Side-chain swaps in a nanobody against an Actinomycetes PH domain-containing protein

Target sequence: MSYGVLVSKTGHLMVETTGAGGDSDTDAALDRFQLLWGGASVPGRLTLTKLHLNYIPNRAGRGMAMLNLNLRDITEVEIGGGRVSKVVGLRTPRHVVRIRCLGAPALATEVAELVADLKRHHRRV

Starting nanobody, numbered sequentially along the chain: EVQLVESGGGVVQPGGSLRLSCAASGFTFSSYKMYWYRQAAGIERELIASITRSGTKDYADSVKGRFTISRDNSENTMYLQMNSLRAEDTGLYYCVKLNITRRINLDSDNYDHWGQGTLVTVSS

The two are predicted to dock like this:
């Protein structure tokens, strides 16, 4: 087992702006991704840990920053797309990240469980 | 229809043991992380244990070393073995899963599906 990696798979990722405001490191990283890729659907590899979803585009040059999403900044998870080509939607305060991959519903479930676990640990004792 | 039905609660002396079961139906049990919560009178619900679809377990410090969570995916059942019970373990015990259909708001309180609970009483 790789250190802390729960899922590793290829797919396509795009980022769309949905709002303004907010200072999260995740929204800042998504702004930078959009500067490089715009609204393109970007092929690459995602990895998922208990704390982060990382994305490395296939065509990133050496030293290009990977996209690193802090799971705590995800406010909503959705499953969209057609019967064959499902898409995970991961919403942050200012963006939505859409991921097309095989097994997208299972990925969506696992991300939602991880985020819920993180948020439950912040409730009052 | 999703159903989670807890059983195995009862009255036990301090230091005793109980085994709780959660029978699941109406969803693909093997695809979900499962949770045990408990609630004593007058206090907030406490997450006490969880088990991933692959069997990785996690526990609250209050029960670590005394409680063991397990699952049998072929029987659609989760278990909680409770040893060395204490008066403070008294409460209603619930099995829980996330209710994920198409869209889930993770800043909301209402995204979980809860069983009805089984009562554990540790008499002093």

Every structure and binding effect described here is computed, and none is measured.

1. Problem: The starting nanobody is the first reference. How does it fare with serine in place of Leu98, which rests against target Ala112, Glu113 and Ala116, and tyrosine in place of Arg103, which forms salt bridges with target Glu76 and Glu78? Solution: The variant scores far below the reference. No reliable binding arrangement emerges, so lost packing and lost charge pairing are only possible causes.

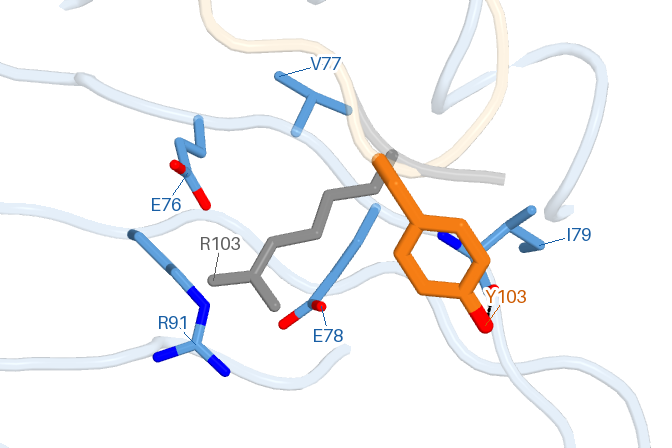
Tyrosine in place of Arg103 near target Glu76, Glu78 and Arg91, with the old side chain gray, the new one orange and target residues blue. Each close-up shows one of several predicted models, with close polar atoms joined by dashes; the text counts only contacts that most of the models share.

2. Problem: Binder Tyr35 hydrogen-bonds to target Asp117 and Arg120, while Ile104 touches target Val77 and pairs with its backbone. What comes of isoleucine in place of Tyr35 and leucine in place of Ile104? Solution: The pair is predicted to be very harmful. The nanobody cannot be placed with confidence. Isoleucine lacks tyrosine's hydroxyl, which may matter, but neither swap is isolated.

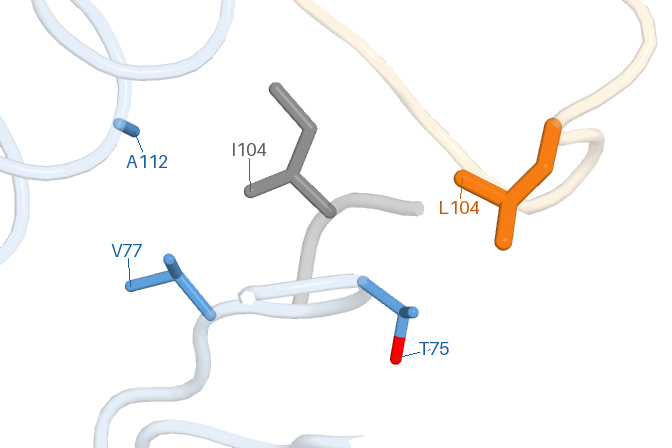
Leucine in place of Ile104, overlaid on the reference pose beside target Thr75, Val77 and Ala112.

3. Problem: Binder Leu106 lies against target Val77, Val115 and Ala116, and Asp107 forms a salt bridge with target Lys119. What about methionine in place of Leu106 and asparagine in place of Asp107? Solution: This variant ranks higher and becomes the reference. In a shifted pose, Met106 keeps a backbone bond to target Thr75 and contacts Thr75, Val115, Ala116 and Lys119, while Asn107 hydrogen-bonds to that lysine. Flexible methionine may fit better between strand and helix, though contacts also change elsewhere.

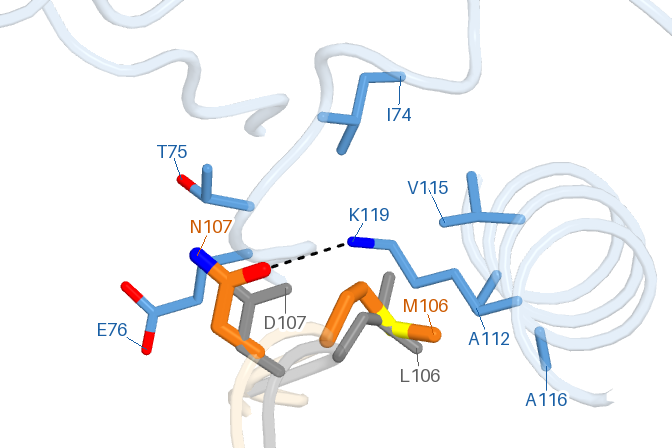
Methionine in place of Leu106 and asparagine in place of Asp107, with target Thr75, Val115 and Lys119.

4. Problem: Consider phenylalanine in place of Tyr35, lysine in place of Arg103, leucine in place of Asn107 and asparagine in place of Asp112. The old residues' polar target partners are, respectively, Glu113; Glu76 and Glu78; Lys119; and Arg120 and Arg123. How does the variant rank? Solution: It ranks far lower, without a dependable pose. Three swaps remove a hydrogen-bonding group or a charge, and those losses may add up.

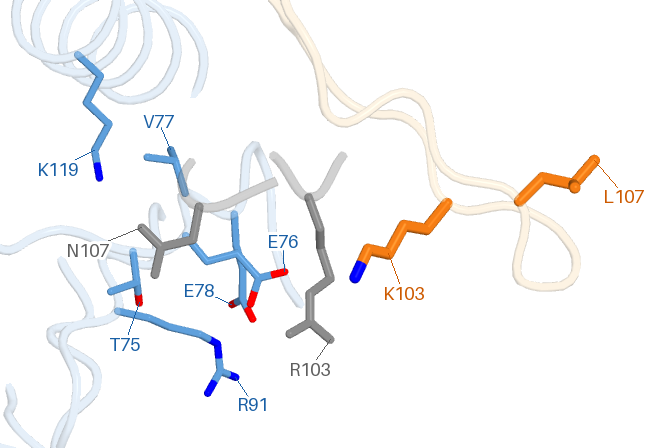
Lysine in place of Arg103 and leucine in place of Asn107, overlaid on the reference pose near target Glu76, Glu78 and Lys119.

5. Problem: Binder Arg53 has no steady partner here, Val96 touches target Arg120, Arg103 pairs with target Glu76 and Glu78, and Tyr111 meets target Ala116 and Lys119. What follows from glutamine in place of both Arg53 and Arg103, leucine in place of Val96 and isoleucine in place of Tyr111? Solution: The set is expected to hurt greatly. The modelled complex is too uncertain to show which swap is responsible.

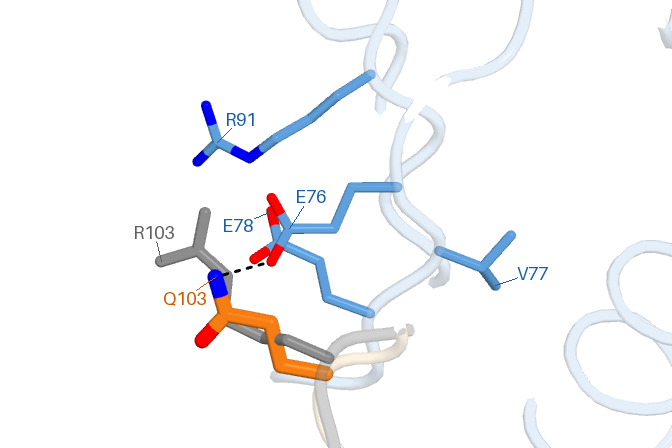
Glutamine in place of Arg103, near target Glu76, Glu78 and Arg91.

6. Problem: A variant has arginine in place of Tyr35, tryptophan in place of Arg102, histidine in place of Arg103 and isoleucine in place of Met106. On the target, the old residues meet, respectively, Glu113; the Ile79 backbone; Glu76 and Glu78; and Thr75, Val115, Ala116 and Lys119. What is the effect? Solution: It is predicted to be strongly deleterious. No trustworthy pose is found, so contacts cannot explain the result.

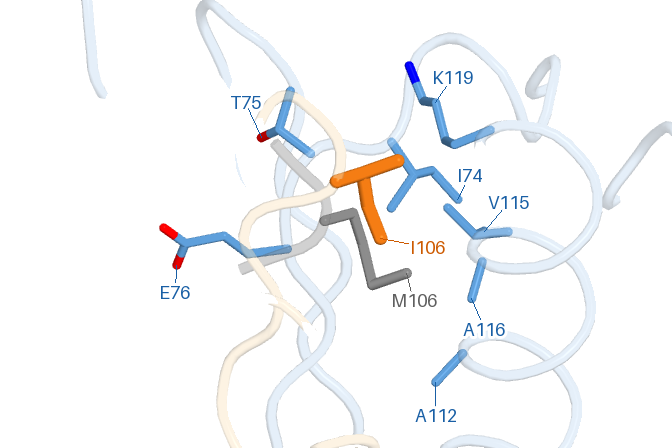
Isoleucine in place of Met106, among target Thr75, Val115 and Lys119.

7. Problem: Binder Leu98 touches target Ala112 and Glu113, while Met106, Asn107 and Tyr111 together cover target Thr75, Val115, Ala116 and Lys119. How do isoleucine in place of Leu98, aspartate in place of Asn107 and leucine in place of both Met106 and Tyr111 fare? Solution: They score below the reference. The pose moves, Ile98 trades target Ala112 for Ala116, and both new leucines lose target Lys119, which forms a salt bridge with Asp107. Altered packing may outweigh that bridge.

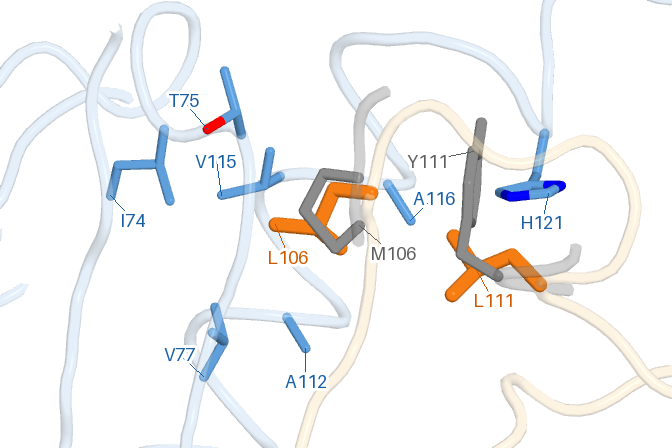
Leucine in place of both Met106 and Tyr111, with target Thr75, Val115 and Ala116.

8. Problem: Binder Lys57 makes no lasting contact, whereas Met106 lies against target Thr75, Val115, Ala116 and Lys119. What happens with isoleucine in place of Lys57 and leucine in place of Met106? Solution: The variant ranks lower. Leu106 keeps its backbone bond to target Thr75 but stops packing against it, and hydrogen bonds rearrange elsewhere. Since position 57 still has no steady partner, losing methionine is the likelier cause.

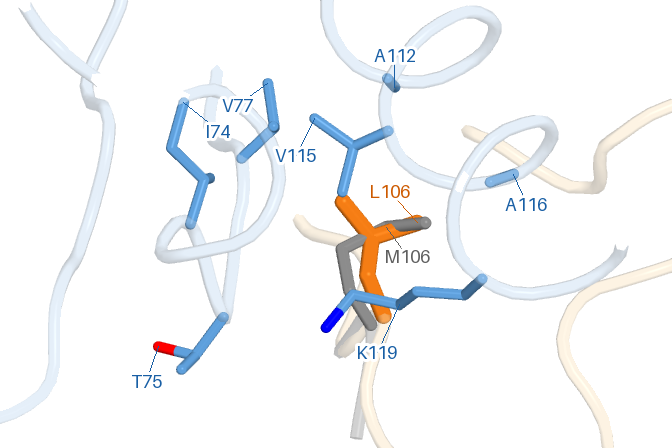
Leucine in place of Met106, beside target Thr75, Val115, Ala116 and Lys119.

9. Problem: Binder Leu98 sits on target Ala112 and Glu113, and binder Asp112 pairs with target Arg120 and Arg123. What do phenylalanine in place of Leu98 and alanine in place of Asp112 do? Solution: They are predicted to be very harmful, leaving the binding arrangement unresolved. The ring may crowd the target helix, and alanine offers the arginines no opposite charge.

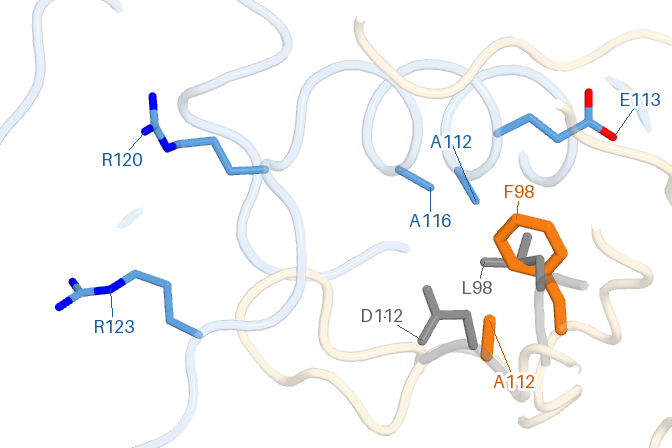
Phenylalanine in place of Leu98 and alanine in place of Asp112, with target Ala112, Glu113, Arg120 and Arg123.

10. Problem: Take isoleucine in place of Arg103, valine in place of Ile104, glutamine in place of Asn105 and alanine in place of Asp109. Arg103 pairs with target Glu76 and Glu78, Ile104 meets target Val77 and Ile79, and the other two only graze the target. Where does this variant fall? Solution: It scores far below the reference, with no convincing pose. Weaker side-chain contact along the target strand is a possible reason.

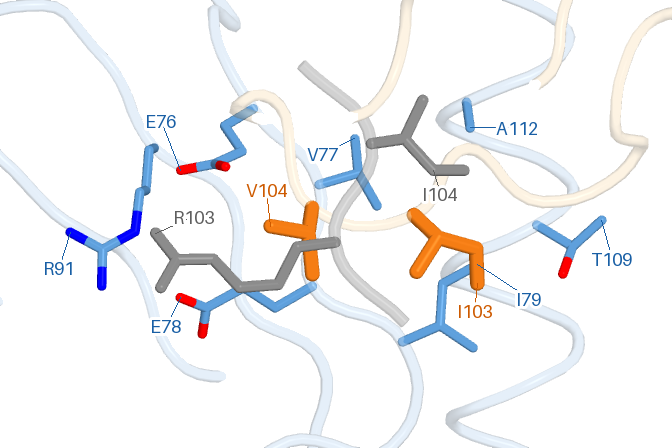
Isoleucine in place of Arg103 and valine in place of Ile104, overlaid on the reference pose along target Glu76 to Ile79.

11. Problem: Binder Lys33 and Thr101 brush target Glu113 and Ile79, Met106 spans target Thr75 and the helix, and Asp112 pairs with target Arg120 and Arg123. What results from arginine in place of Lys33, glycine in place of Thr101, leucine in place of Met106 and tyrosine in place of Asp112? Solution: The variant ranks far lower. In a shifted pose, Arg33 gains a salt bridge to target Asp117, but Leu106 packs less widely and Tyr112 makes only a hydrogen bond to target Arg120. Those losses, perhaps with a loop loosened by glycine, may dominate.

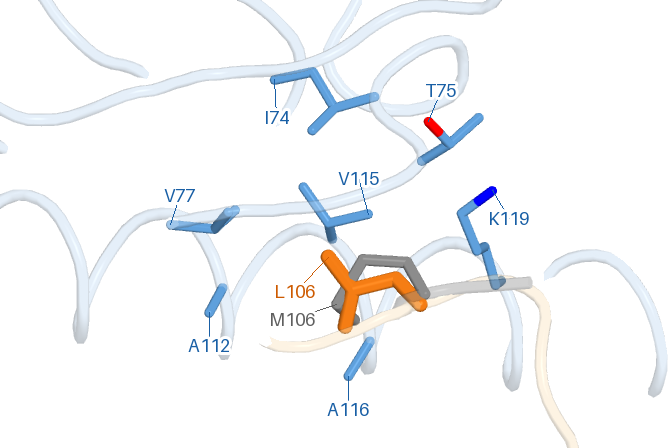
Leucine in place of Met106, near target Thr75, Val115 and Lys119.

12. Problem: Neither Thr52 nor Ser54, in the nanobody's CDR2 loop, steadily touches the target. What is expected of aspartate in place of Thr52 and arginine in place of Ser54? Solution: The pair is expected to help, and this variant becomes the reference. Arg54 lies against target Leu6, hydrogen-bonds to its backbone and forms a salt bridge with target Glu110. The pose adjusts, and binder Lys33 regains its bridge to target Asp117. Arginine's reach plausibly extends the interface, although Asp52, still without a partner, could contribute indirectly.

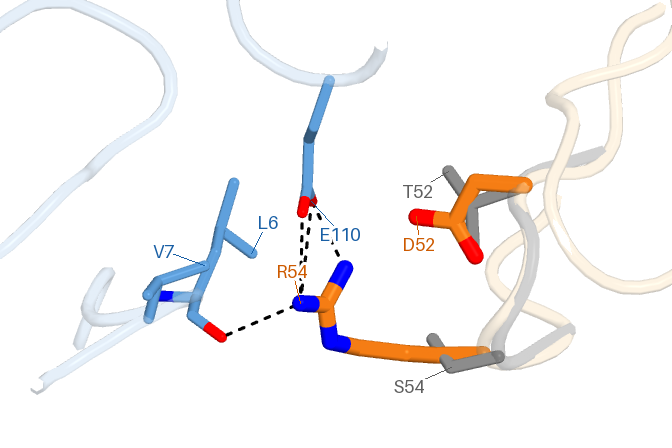
Arginine in place of Ser54 and aspartate in place of Thr52, with the old binder overlaid on the new pose near target Leu6, Val7 and Glu110.

13. Problem: Binder Arg103 pairs with target Glu76 and Glu78, close to the target's like-charged Arg91, and Asn107 hydrogen-bonds to target Lys119. How do phenylalanine in place of Arg103 and aspartate in place of Asn107 compare? Solution: They are predicted to be deleterious. Asp107 touches target Thr75 and bridges to Lys119, but Phe103 merely leans on target Glu76. Leaving the glutamates without a polar partner is the likely cost.

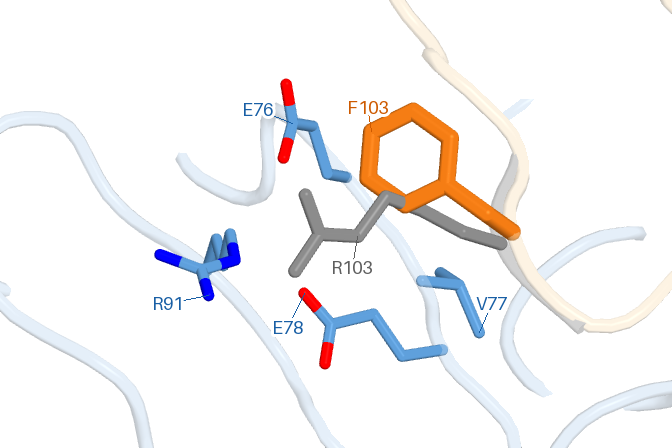
Phenylalanine in place of Arg103, beside target Glu76, Glu78 and Arg91.

14. Problem: A variant carries lysine in place of Asn99, proline in place of Arg102, aspartate in place of Asn107 and leucine in place of Tyr111. Asn99 has no steady partner, and the others meet the target's Ile79 backbone, Lys119 and Ala116, respectively. How does it score? Solution: It scores above the reference and replaces it. Pro102 keeps the backbone bond, Asp107 forms a salt bridge with target Lys119, Leu111 only skims target Ala116, and Lys99 stays unpartnered. Binder Asp109 loses a bridge to target Arg123. A loop stiffened by proline or the new charge pair may help, but neither is isolated.

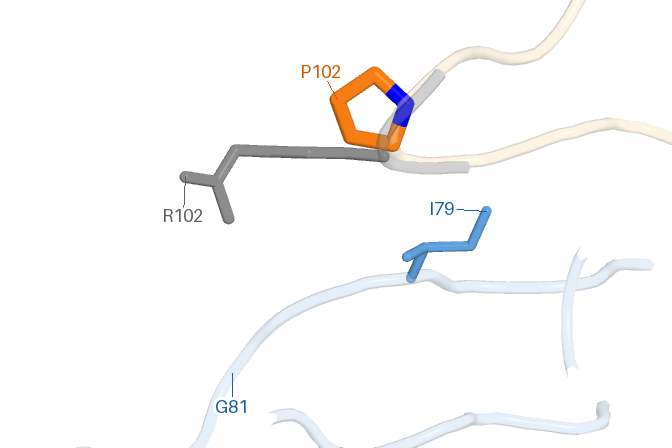
Proline in place of Arg102, near target Ile79 and Gly81.

15. Problem: Binder Arg53, Arg54 and Leu98 together engage target Leu6, Glu110, Ala112 and Glu113, and Arg103 pairs with target Glu76 and Glu78. What about histidine in place of Arg53, serine in place of Arg54, arginine in place of Leu98 and glutamate in place of Arg103? Solution: The combination is expected to hurt badly, and yields no credible pose. Glu103 would face like charges and Arg98 would put a charge in a packed site, either of which could contribute.

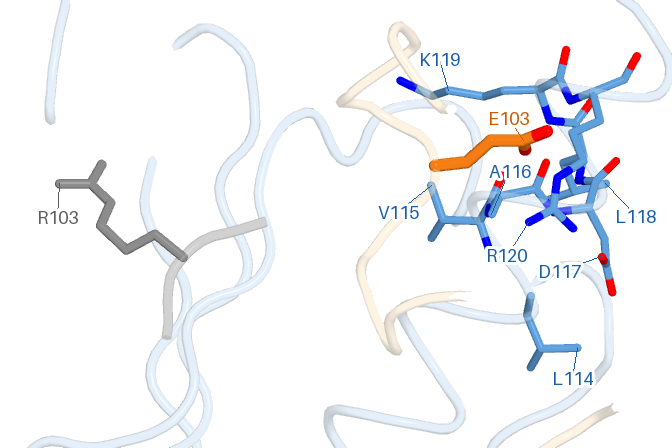
Glutamate in place of Arg103, overlaid on the reference pose, with target Leu114 to Arg120 drawn.

16. Problem: Binder Arg53 touches target Glu110 and bridges to Glu113, while Arg103 bridges to target Glu76 and Glu78. What comes of tyrosine in place of Arg53 and histidine in place of Arg103? Solution: The pair is predicted to be about neutral, and the reference stays. Tyr53 hydrogen-bonds to target Glu110, and His103 hydrogen-bonds to target Glu76 while resting on Glu78. Hydrogen bonds with packing can apparently stand in for these salt bridges.

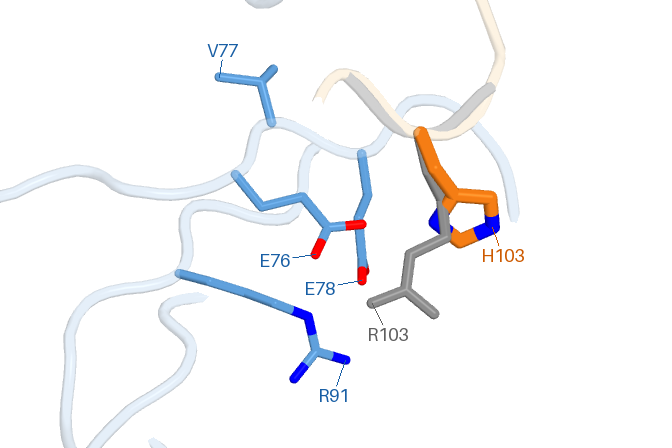
Histidine in place of Arg103, with target Glu76, Glu78 and Arg91.

17. Problem: Binder Ile104 pairs with the backbone of target Val77, and Met106 nestles among target Thr75 to Val77, Ala112, Val115, Ala116 and Lys119. How do leucine in place of Ile104 and arginine in place of Met106 rank? Solution: They rank far lower. Leu104 keeps its backbone bond and adds packing, but Arg106 hardly reaches the target, and binder Asp107 loses its salt bridge. A largely nonpolar groove beside target Lys119 probably disfavors a positive charge.

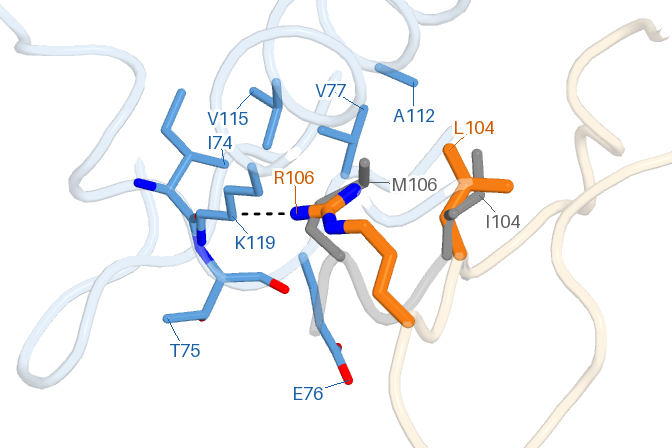
Arginine in place of Met106 and leucine in place of Ile104, near target Thr75, Val77, Val115 and Lys119.

18. Problem: Binder Pro102 bonds to the backbone of target Ile79, and Met106 fills that same groove. What follows from valine in place of Pro102 and isoleucine in place of Met106? Solution: The variant scores far below the reference. Both backbone bonds survive, but Ile106 loses target Glu76, Val77 and Ala116. Branched isoleucine may fill the groove poorly, and losing proline's rigidity may add to the cost.

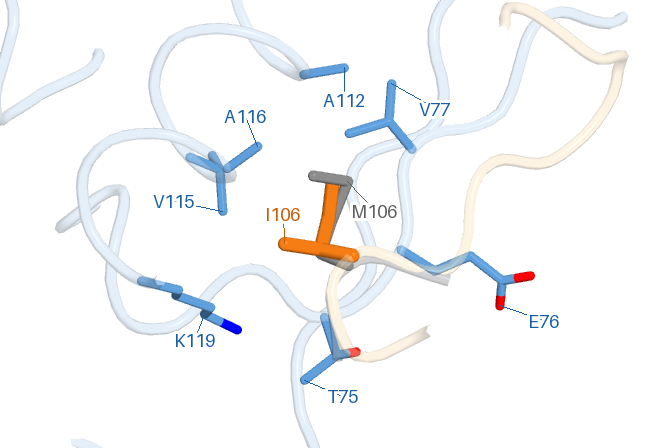
Isoleucine in place of Met106, with target Thr75, Val77, Ala112 and Ala116.

The best design is variant 14, which carries forward the swaps from variants 3 and 12, except that position 107 returns to aspartate. It ranks far higher than the start, with a confidently predicted interface.

Final sequence: EVQLVESGGGVVQPGGSLRLSCAASGFTFSSYKMYWYRQAAGIERELIASIDRRGTKDYADSVKGRFTISRDNSENTMYLQMNSLRAEDTGLYYCVKLKITPRINMDSDNLDHWGQGTLVTVSS

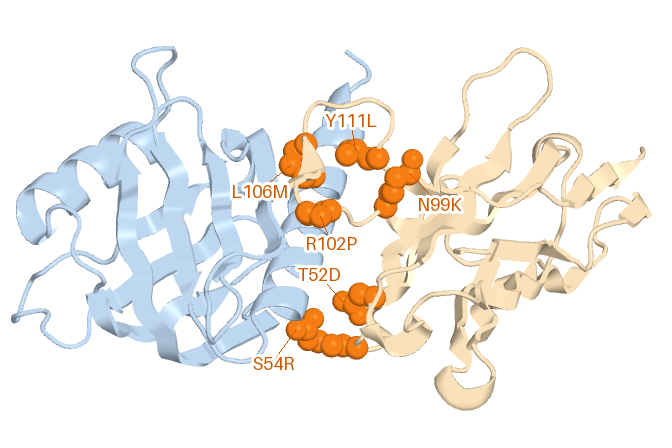
The whole final complex, with the target pale blue, the binder pale orange and side chains that differ from the start as orange spheres.

The predictions favor a CDR3 loop whose backbone at positions 102, 104 and 106 pairs with the target strand at Ile79, Val77 and Thr75. Proline fits at 102, isoleucine is retained at 104, and flexible, nonpolar methionine is preferred at 106, between strand and helix. Binder Tyr32, Leu98 and Ile100 cover the helix at target Thr109, Ala112 and Glu113.

Around this core, the predictions favor complementary polar groups. Binder Lys33, Tyr35, Arg53 and Arg54 serve the acidic target patch of Glu110, Glu113 and Asp117, while binder Asp107 and Asp112 meet target Lys119 and Arg120. Position 103 suits a side chain that bonds to target Glu76 or Glu78, such as arginine or apparently histidine.

Variants rank lower when they put a branched or charged residue at binder position 106, put a nonpolar one at 103, or replace Tyr35, Leu98 or Asp112. These are the swaps to avoid, bearing in mind that each is tested only alongside others.